Notes on a nanobody against a Rap1a/Tai family immunity protein

The target in these notes is a Rap1a/Tai family immunity protein from Erythrobacteraceae, and the sequence shown may be one domain of it. Immunity proteins of this general kind protect bacteria from toxins. The binder is a nanobody, a single antibody domain that reaches its target mainly through three variable loops, CDR1, CDR2 and CDR3. Both chains are numbered sequentially from their first residue, so the nanobody numbers do not follow an antibody scheme.

Target sequence: MAVAQSTHTEPSFATAGDVLRTCRAESGSVNALICNGYIRGILRRDDLARWMNPTSAYVCEMPEGVTIGQILAVAVKYIDERPENWHFEGTSVALHGIKYAFCTAPSPQVELGD

Starting nanobody sequence: QVQLQESGGGLVQAGGSLRLSCAASGQTSSIYLMGWFRQAPGKEREFVALIVWSDGSTYYADSVQGRFTISRDNAETTVYLQMNSLKPEDTAVYYCAARSRYSRDSFTRKDYWGQGTQVTVSS

A model of the two together, with the target as the first chain:
């Protein structure tokens, strides 16, 4: 019996490595659509927590002008750069990457000679 | 742009009931959360109840769980707060709130607030 090899990565968000593999999908693919929904979902849950009690949220309010696509790119980059974290729970690492990028730094300003 | 109009506040004896209403108008199709907050004199505004618009899931503050019920009317984009077994500690200005969905072009969210309605519970 011949086993056909799939050309699609099975979507998964169980580990950070799974998030990385799923969210590297080609634009317009099923996995890309699923990954956009994943990011919306984890941020929506964080928003609900913040509404109920601000100290219960893990990430901050996102800055003005930030897009879902940008947030996804930030999460993927954070995970991709840190293979030592690929075995950890995926949503936790993704949210930490988003927090690291947007919630701990002052508003960026471009100034020469400072 | 969303406008929220509360109604139904008033004076009630302890143990009594009130029903608050909040009607949303304007660009309501982007709303994904609606809920109620309250603020007693000298205290910070606190969460009371919320409803997730897509699936009707409800969440309550511990202090009102089992006594208050949030509900909705999808056709009118209206939420209600049924407040039973009221206590003097429930005395506050009650605010309706709504939050819009994320945009694919921007992660900008917009919170909308009503002007508040006074609820006073006498002992």
């Amino acid at each position: 019996m011949a086993v056909a090899q799939s050309t699609h990565t099975e979507p998964s968000f169980a580990t950070a490595g799974d998030v990385l593999r799923t969210c590297r999908a080609e634009s317009g693919s099923v996995n890309a659509l699923i990954c956009n929904g994943y990011i919306r979902g984890i941020l929506r849950r964080d928003d609900l927590a913040r509404w109920m009690n601000p100290t219960s949220a893990y990430v901050c309010e996102m800055p003005e002008g930030v897009t879902i696509g940008q947030i996804l790119a930030v999460a993927v980059k954070y995970i991709d750069e840190r293979p030592e974290n690929w075995h950890f729970e995926g949503t936790s690492v993704a949210l930490h990457g988003i927090k690291y990028a947007f919630c701990t730094a002052p508003s960026p300003q471009v100034e020469l000679g400072d | 742009q969303v406008q929220l109009q509360e109604s139904g506040g008033g004076l009630v004896q302890a143990g009594g009931s009130l029903r608050l209403s909040c009607a949303a108008s304007g660009q309501t199709s982007s709303i994904y959360l609606m809920g109620w907050f309250r603020q007693a004199p000298g205290k910070e505004r606190e969460f009371v109840a919320l409803i997730v618009w897509s699936d009707g899931s409800t969440y309550y503050a511990d202090s009102v769980q089992g006594r208050f019920t949030i509900s909705r009317d999808n056709a009118e984009t209206t939420v209600y707060l049924q407040m039973n077994s009221l206590k003097p500690e429930d005395t506050a200005v009650y605010y309706c709130a709504a939050r819009s969905r994320y945009s694919r072009d921007s992660f900008t969210r917009k919170d909308y607030w009503g002007q508040g309605t006074q609820v006073t519970v006498s002992s």

The site on the target is built mostly from helices, which supply R40, L43, R44, D47, L48, R50, W51, M52 and I68. Nearby loops add E61, M62, P63, E64, V66 and T67. It is a mixed surface: greasy side chains such as L48, W51 and M52 sit close to the positive charges of R40, R44 and R50 and the negative charges of D47 and E61.

The starting nanobody met this surface with all three loops. In CDR1, Y32 lay against the target's R44 and hydrogen-bonded to D47, while L33 touched L48 and W51. In CDR2, L50 covered L48, W51 and M52, with V52 and Y59 beside it. In CDR3, R99 formed salt bridges with D47 and E61, R109 formed another with D47, and F107 reached a greasy patch around L43, M62 and I68. Two framework residues, F37 and F47, touched W51 and M52.

Every structure and every outcome below was computed from modelled complexes, and none was measured in a laboratory. Each trial altered the parent sequence, meaning the best design so far, and a trial became the new parent only if it was predicted to be better.

Trial 1 made four changes to the parent sequence: L50W in CDR2, and S103H, R104S and F107I in CDR3. Together they were predicted to destabilize the complex severely, and the parent sequence stayed as it was. Before the changes, L50 and F107 made broad greasy contacts, while S103 and R104 only grazed the target near R40. Afterwards the model settled on no reliable placement for the nanobody, so there were no new contacts to compare. The loss belongs to the set of four, and nothing here shows which change was responsible.

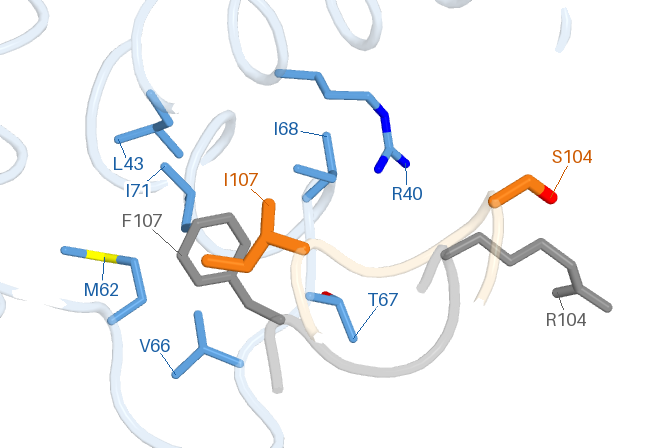
Close-up of F107I and R104S, with the old side chains in gray, the new ones in orange, and target residues R40, L43, M62, V66, T67, I68 and I71 in blue. Throughout, dashed lines are the polar contacts of just the one model drawn; only those that persist from model to model count as bonds in the text.

Trial 2 made one change, R109Y, late in CDR3. It was predicted to strengthen binding, and it became the parent sequence. The arginine had both touched the target's D47 and paired with its charge; the tyrosine kept the touch and gave up the salt bridge. Elsewhere, the binder's D55 and D105 gained salt bridges with the target's R44 and R40, and V52 came to rest against R44. A likely reason is that R99 already answered the charge of D47, making a second arginine there less necessary.

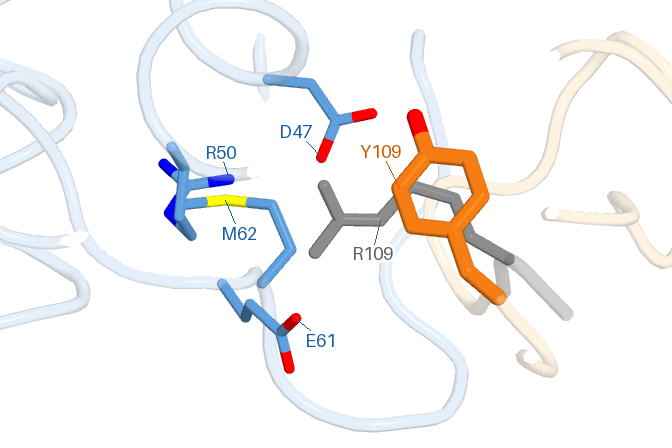
Close-up of R109Y, with target residues D47, R50, E61 and M62.

Trial 3 made the change L50T, in the middle of the CDR2 contact. This too was predicted to stabilize the complex, and the change was carried forward. Leucine had covered L48, W51 and M52. Threonine kept W51 and M52, let go of L48, and added a hydrogen bond to W51. There were costs nearby, since V52 and D55 lost their contacts with R44, and the binder's R101 now sat near that same positive charge. The new hydrogen bond may have outweighed the lost greasy contact, because threonine is small but can still bond through its hydroxyl.

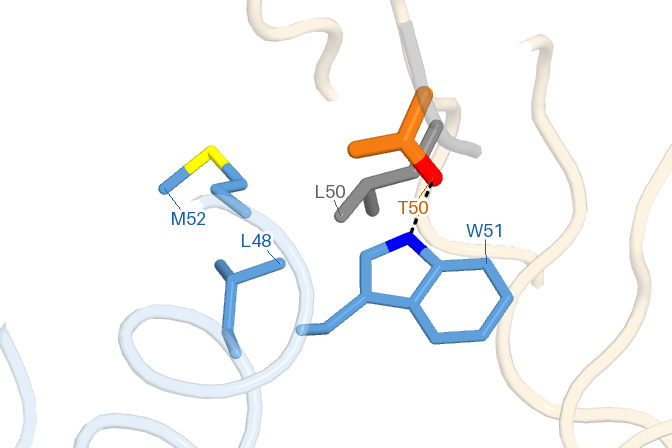
Close-up of L50T, with target residues L48, W51 and M52.

Trial 4 made the change A97G, at the base of CDR3. It was predicted to leave binding about as it was, so the parent sequence was kept. A97 had rested its small side chain against the target's W51, and glycine, with no side chain, made only a faint contact there. The binder's W113 moved into contact with W51, which may have made up for the missing methyl group.

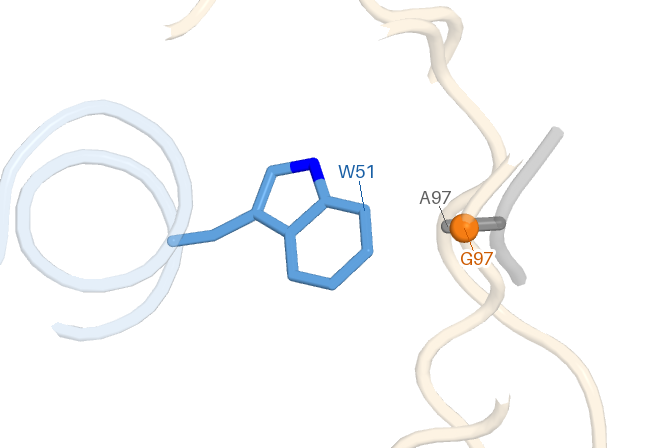
Close-up of A97G, with target residue W51.

Trial 5 made the change T108S, in the part of CDR3 that faces the target's loops. The predicted effect on the complex was negligible, and the parent sequence was retained. Threonine made only light contact with M62, P63, E64 and G65, and serine did the same. The two side chains differ by a single methyl group, so a small effect is unsurprising where the contact was so slight.

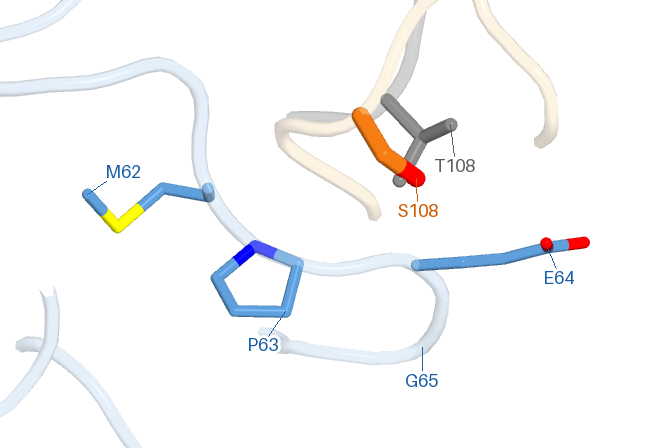
Close-up of T108S, with target residues M62, P63, E64 and G65.

Trial 6 made the change L33S in CDR1. It was predicted to weaken binding greatly, and it was not kept. Leucine had bridged L48 and W51 on the target. Serine still reached W51 but lost L48, and the hydrogen bond between the binder's T50 and W51 disappeared as well. The probable reason is that serine is too small and too polar to fill a greasy spot that leucine had covered.

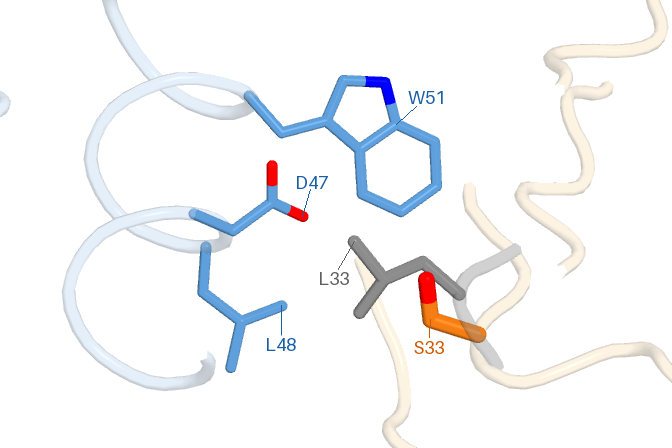
Close-up of L33S, with target residues D47, L48 and W51.

Trial 7 made two changes in CDR3, R99T and T108K. The pair was predicted to destabilize the complex, and the parent sequence stood. R99 had held salt bridges with both D47 and E61 while lying against W51; threonine kept only the contact with W51. K108 came to lie against E64, though no salt bridge was seen. Y32 exchanged its hydrogen bond to D47 for one to the backbone of R44, and D105 lost its salt bridge with R40. Losing the positive charge at 99 is a plausible cause, but the two changes were not separated.

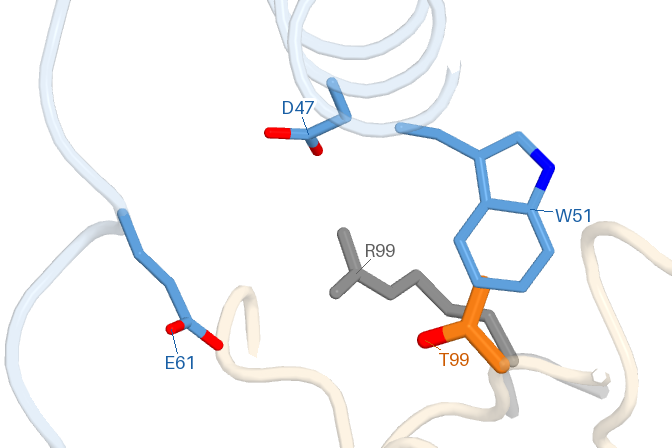
Close-up of R99T, with target residues D47, W51 and E61.

Trial 8 made four changes in CDR3: R99Y, F107M, T108I and Y109L. As a group they were predicted to weaken binding severely, and none was carried forward. Contact itself was not lacking: Y99 touched D47 and W51, M107 kept most of the greasy patch, I108 met E64, and L109 touched R44 and D47. What went missing was polar. The salt bridges of R99 were gone, as were the one from D105 to R40 and the backbone hydrogen bond from R104 to R40. This suggests that greasy contact could not replace the lost charge pairs, though the blame cannot be divided among the four.

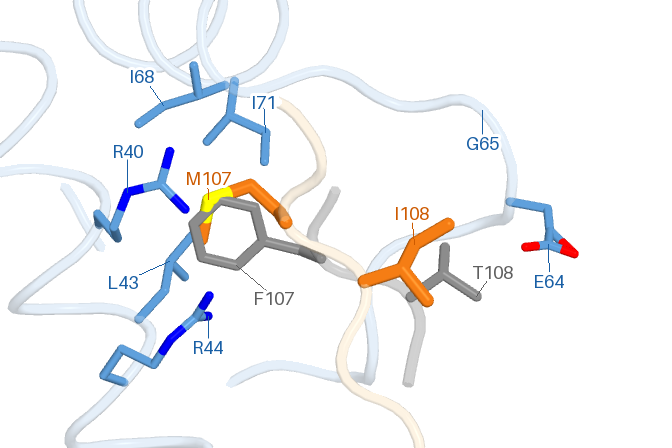
Close-up of F107M and T108I, with target residues R40, L43, R44, E64, G65, I68 and I71.

Trial 9 made the change D105N in CDR3. It was predicted to have little effect on binding, and the parent sequence did not change. Aspartate had formed a salt bridge with the target's R40, and asparagine, similar in shape but uncharged, formed a hydrogen bond to it instead. Y32 also came to rest against R44. Keeping a polar link to R40 may explain why so little was lost.

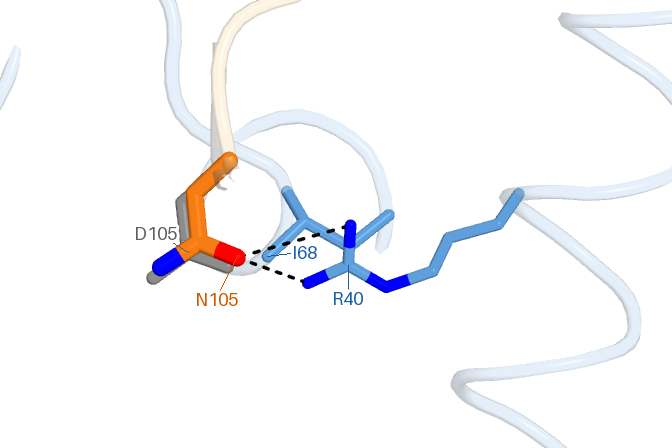
Close-up of D105N, with target residues R40 and I68.

Trial 10 made the change R99V, this time alone. It was predicted to destabilize the complex severely, and the arginine stayed. R99 had paired with D47 and E61 and lain against W51. With valine, the model found no placement it could trust, so the new contacts cannot be read. Valine is greasy and carries no charge, so it could not have answered the two acids, which probably matters here.

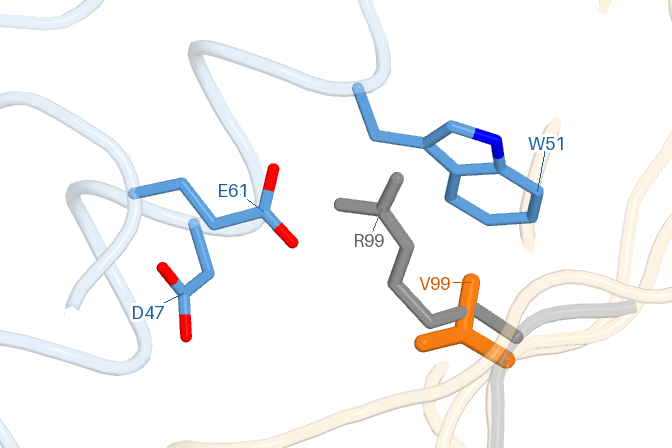
Close-up of R99V, with target residues D47, W51 and E61.

Trial 11 made the change Y59E, at the far side of CDR2. Predicted binding was essentially unchanged, and the parent sequence was kept. Tyrosine had touched L48 and M52; glutamate held on to M52 only, while Y32 gained contact with R44. The aromatic ring at 59 therefore seems to have contributed little that was not available elsewhere.

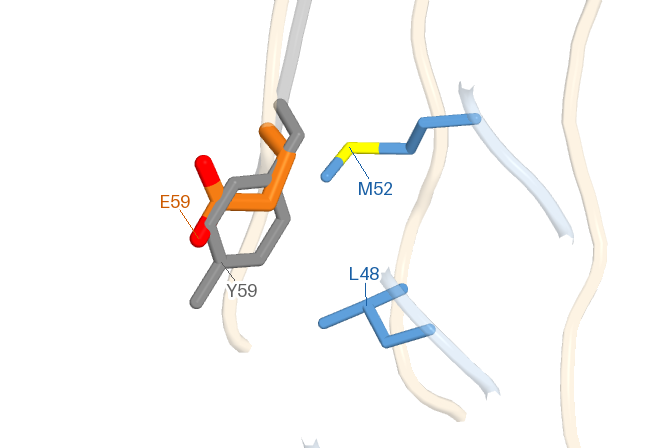
Close-up of Y59E, with target residues L48 and M52.

Trial 12 made the change R101K in CDR3. The complex was predicted to be neither clearly better nor clearly worse, and the change was set aside. R101 had sat near R44 of the target, positive beside positive, and the lysine made no lasting contact. Since lysine carries the same charge, the exchange did not test whether a positive residue belonged there at all.

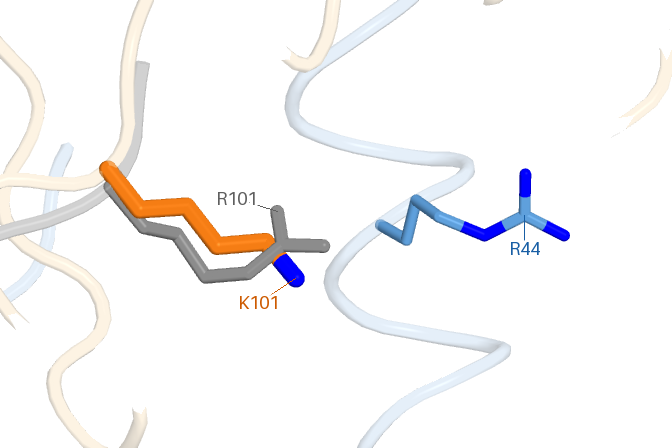
Close-up of R101K, with target residue R44.

Trial 13 made the change T50R in CDR2. It was predicted to weaken binding, and the threonine remained. The arginine still touched W51 and M52, but the hydrogen bond to W51 was lost and Y59 no longer reached L48. Y32 gained contact with R44, evidently not enough to compensate. A long, charged side chain probably suited this largely greasy spot less well than a small one.

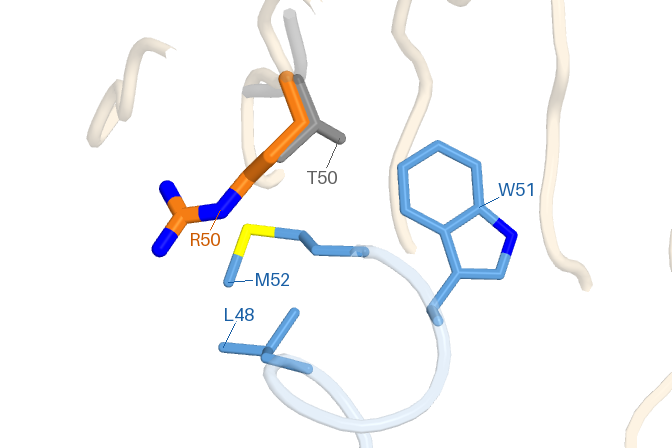
Close-up of T50R, with target residues L48, W51 and M52.

Trial 14 made four changes: Y32W in CDR1, and A98K, R101S and Y102L in CDR3. The set was predicted to stabilize the complex, and all four entered the parent sequence. W32 kept the hydrogen bond to D47 and added contact with R44 and L48. S101 grazed R44 without bringing a positive charge near it. K98 touched W51 as faintly as alanine had, and neither Y102 nor L102 had a steady contact. The larger aromatic surface at 32 is the clearest gain, but the credit belongs to the group.

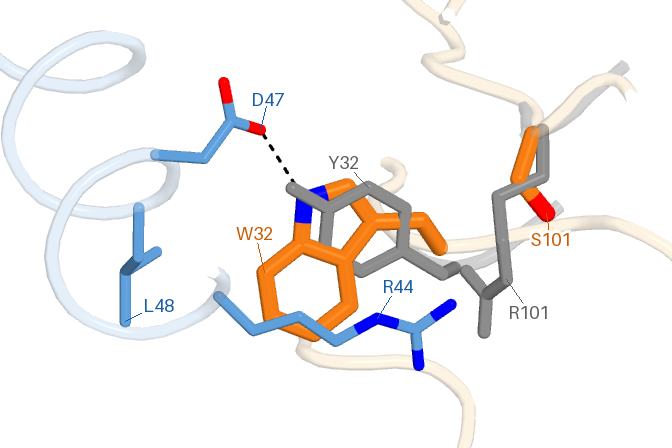
Close-up of Y32W and R101S, with target residues R44, D47 and L48.

Trial 15 made the change D105L, returning to a position tested before. It was predicted to make almost no difference to binding, so aspartate stayed. Leucine lost the salt bridge with R40 and the side-chain contact with I68, but the backbone hydrogen bond between residue 105 and I68 survived. That shared backbone link may be why the side chain mattered so little.

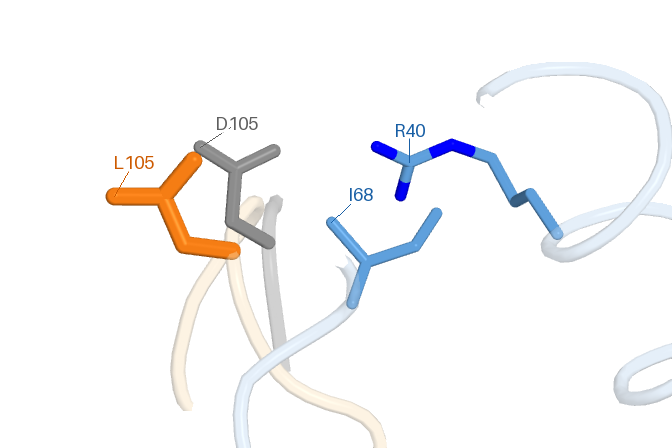
Close-up of D105L, with target residues R40 and I68.

Trial 16 made two neighboring changes in CDR3, S106T and F107D. The pair was predicted to strengthen binding, and both became part of the parent sequence. Phenylalanine had covered R40, L43, M62, I68 and I71, whereas aspartate touched only L43. In exchange, the backbone of T106 hydrogen-bonded to R40, and Y109 hydrogen-bonded to R44; D105 lost its salt bridge with R40 and its contact with I68. Negative charge may suit a region holding R40 and R44, but no salt bridge from D107 was seen, so the contacts explain this gain only in part.

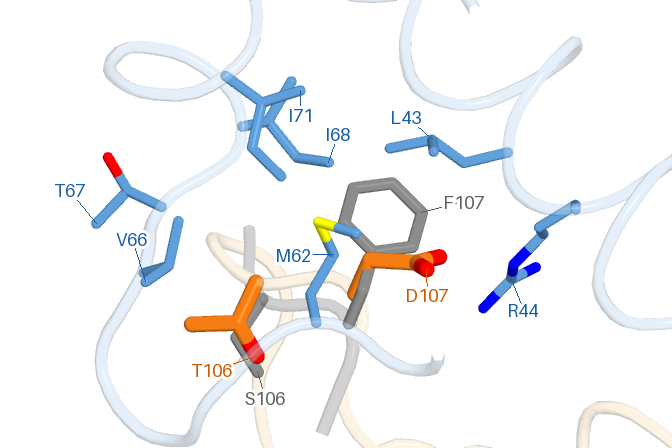
Close-up of F107D and S106T, with target residues L43, R44, M62, V66, T67, I68 and I71.

Trial 17 made four changes: T50L in CDR2, and S101D, D107F and T108S in CDR3. Together they were predicted to weaken binding, and the parent sequence was left alone. L50 touched L48 but lost the hydrogen bond to W51. D101 replaced a hydrogen bond to R44 with a salt bridge, F107 recovered broad greasy contact, and S108 hydrogen-bonded to the backbone of G65. Against these gains, the hydrogen bonds from T106 to R40 and from Y109 to R44 were lost. Those lost polar links may account for the decline, but the trial does not isolate any one change.

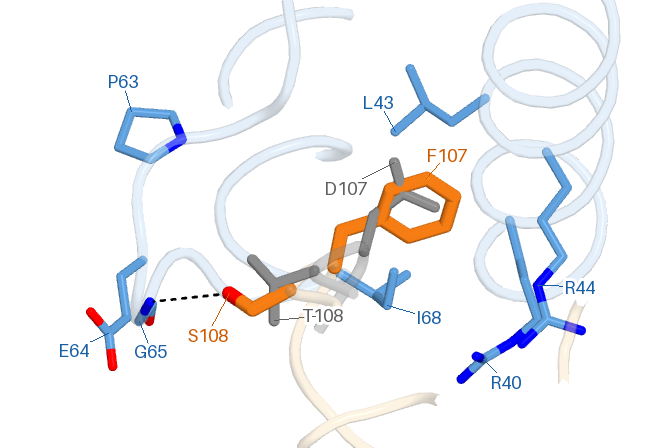
Close-up of D107F and T108S, with target residues R40, L43, R44, P63, E64, G65 and I68.

Trial 18 made two changes in CDR3, S101R and Y109R. They were predicted to destabilize the complex, and neither was adopted. R109 formed a salt bridge with D47 but also sat near the positive R50, and R101 sat near R44. The hydrogen bonds that S101 and Y109 had made to R44 were gone, as was the one from the backbone of T106 to R40. Added positive charge close to the target's own arginines is a reasonable explanation for the pair.

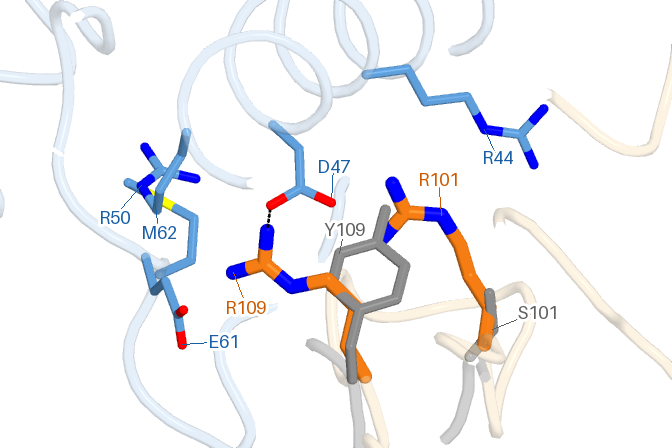
Close-up of Y109R and S101R, with target residues R44, D47, R50, E61 and M62.

The best design overall was therefore the one produced by trial 16. It was predicted to bind far better than the starting nanobody, from which it differs by Y32W, L50T, A98K, R101S, Y102L, S106T, F107D and R109Y.

Final nanobody sequence: QVQLQESGGGLVQAGGSLRLSCAASGQTSSIWLMGWFRQAPGKEREFVATIVWSDGSTYYADSVQGRFTISRDNAETTVYLQMNSLKPEDTAVYYCAKRSSLSRDTDTYKDYWGQGTQVTVSS

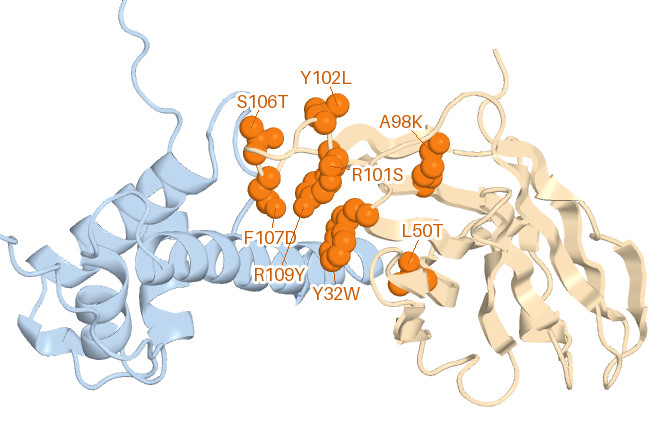
The whole final complex, with the target in pale blue, the binder in pale orange, and the side chains that differ from the start as orange spheres.

What, then, does this target want from a binder? The predictions favor a greasy center ringed by well-placed polar groups. At 33, leucine suits L48 and W51, and serine alone cost a great deal. At 99, they favor arginine, which can pair with D47 and E61 while lying against W51; valine alone did badly, and threonine and tyrosine appeared only in sets that lost. At 50, threonine did better than leucine or arginine in single changes, so a small side chain able to hydrogen-bond to W51 looks best. At 109, tyrosine improved on arginine when tested alone, and bringing arginine back was part of a losing pair.

Other preferences are less certain. Tryptophan at 32 and serine at 101 arrived in a winning group, and threonine at 106 and aspartate at 107 arrived as a winning pair, so their separate worth is unknown. Positions 59, 97 and 105 tolerated the single changes tried, as did 108 with serine, and they look like places where a designer has some freedom.

The main things to avoid are removing the positive charge at 99, shrinking the greasy side chain at 33, and placing a large charged one at 50. Extra positive charge near R44 and R50 also looks unwise, though that rests mostly on combined changes. Finally, more contact did not always mean a better prediction: several losing designs touched the target widely but had given up hydrogen bonds or salt bridges.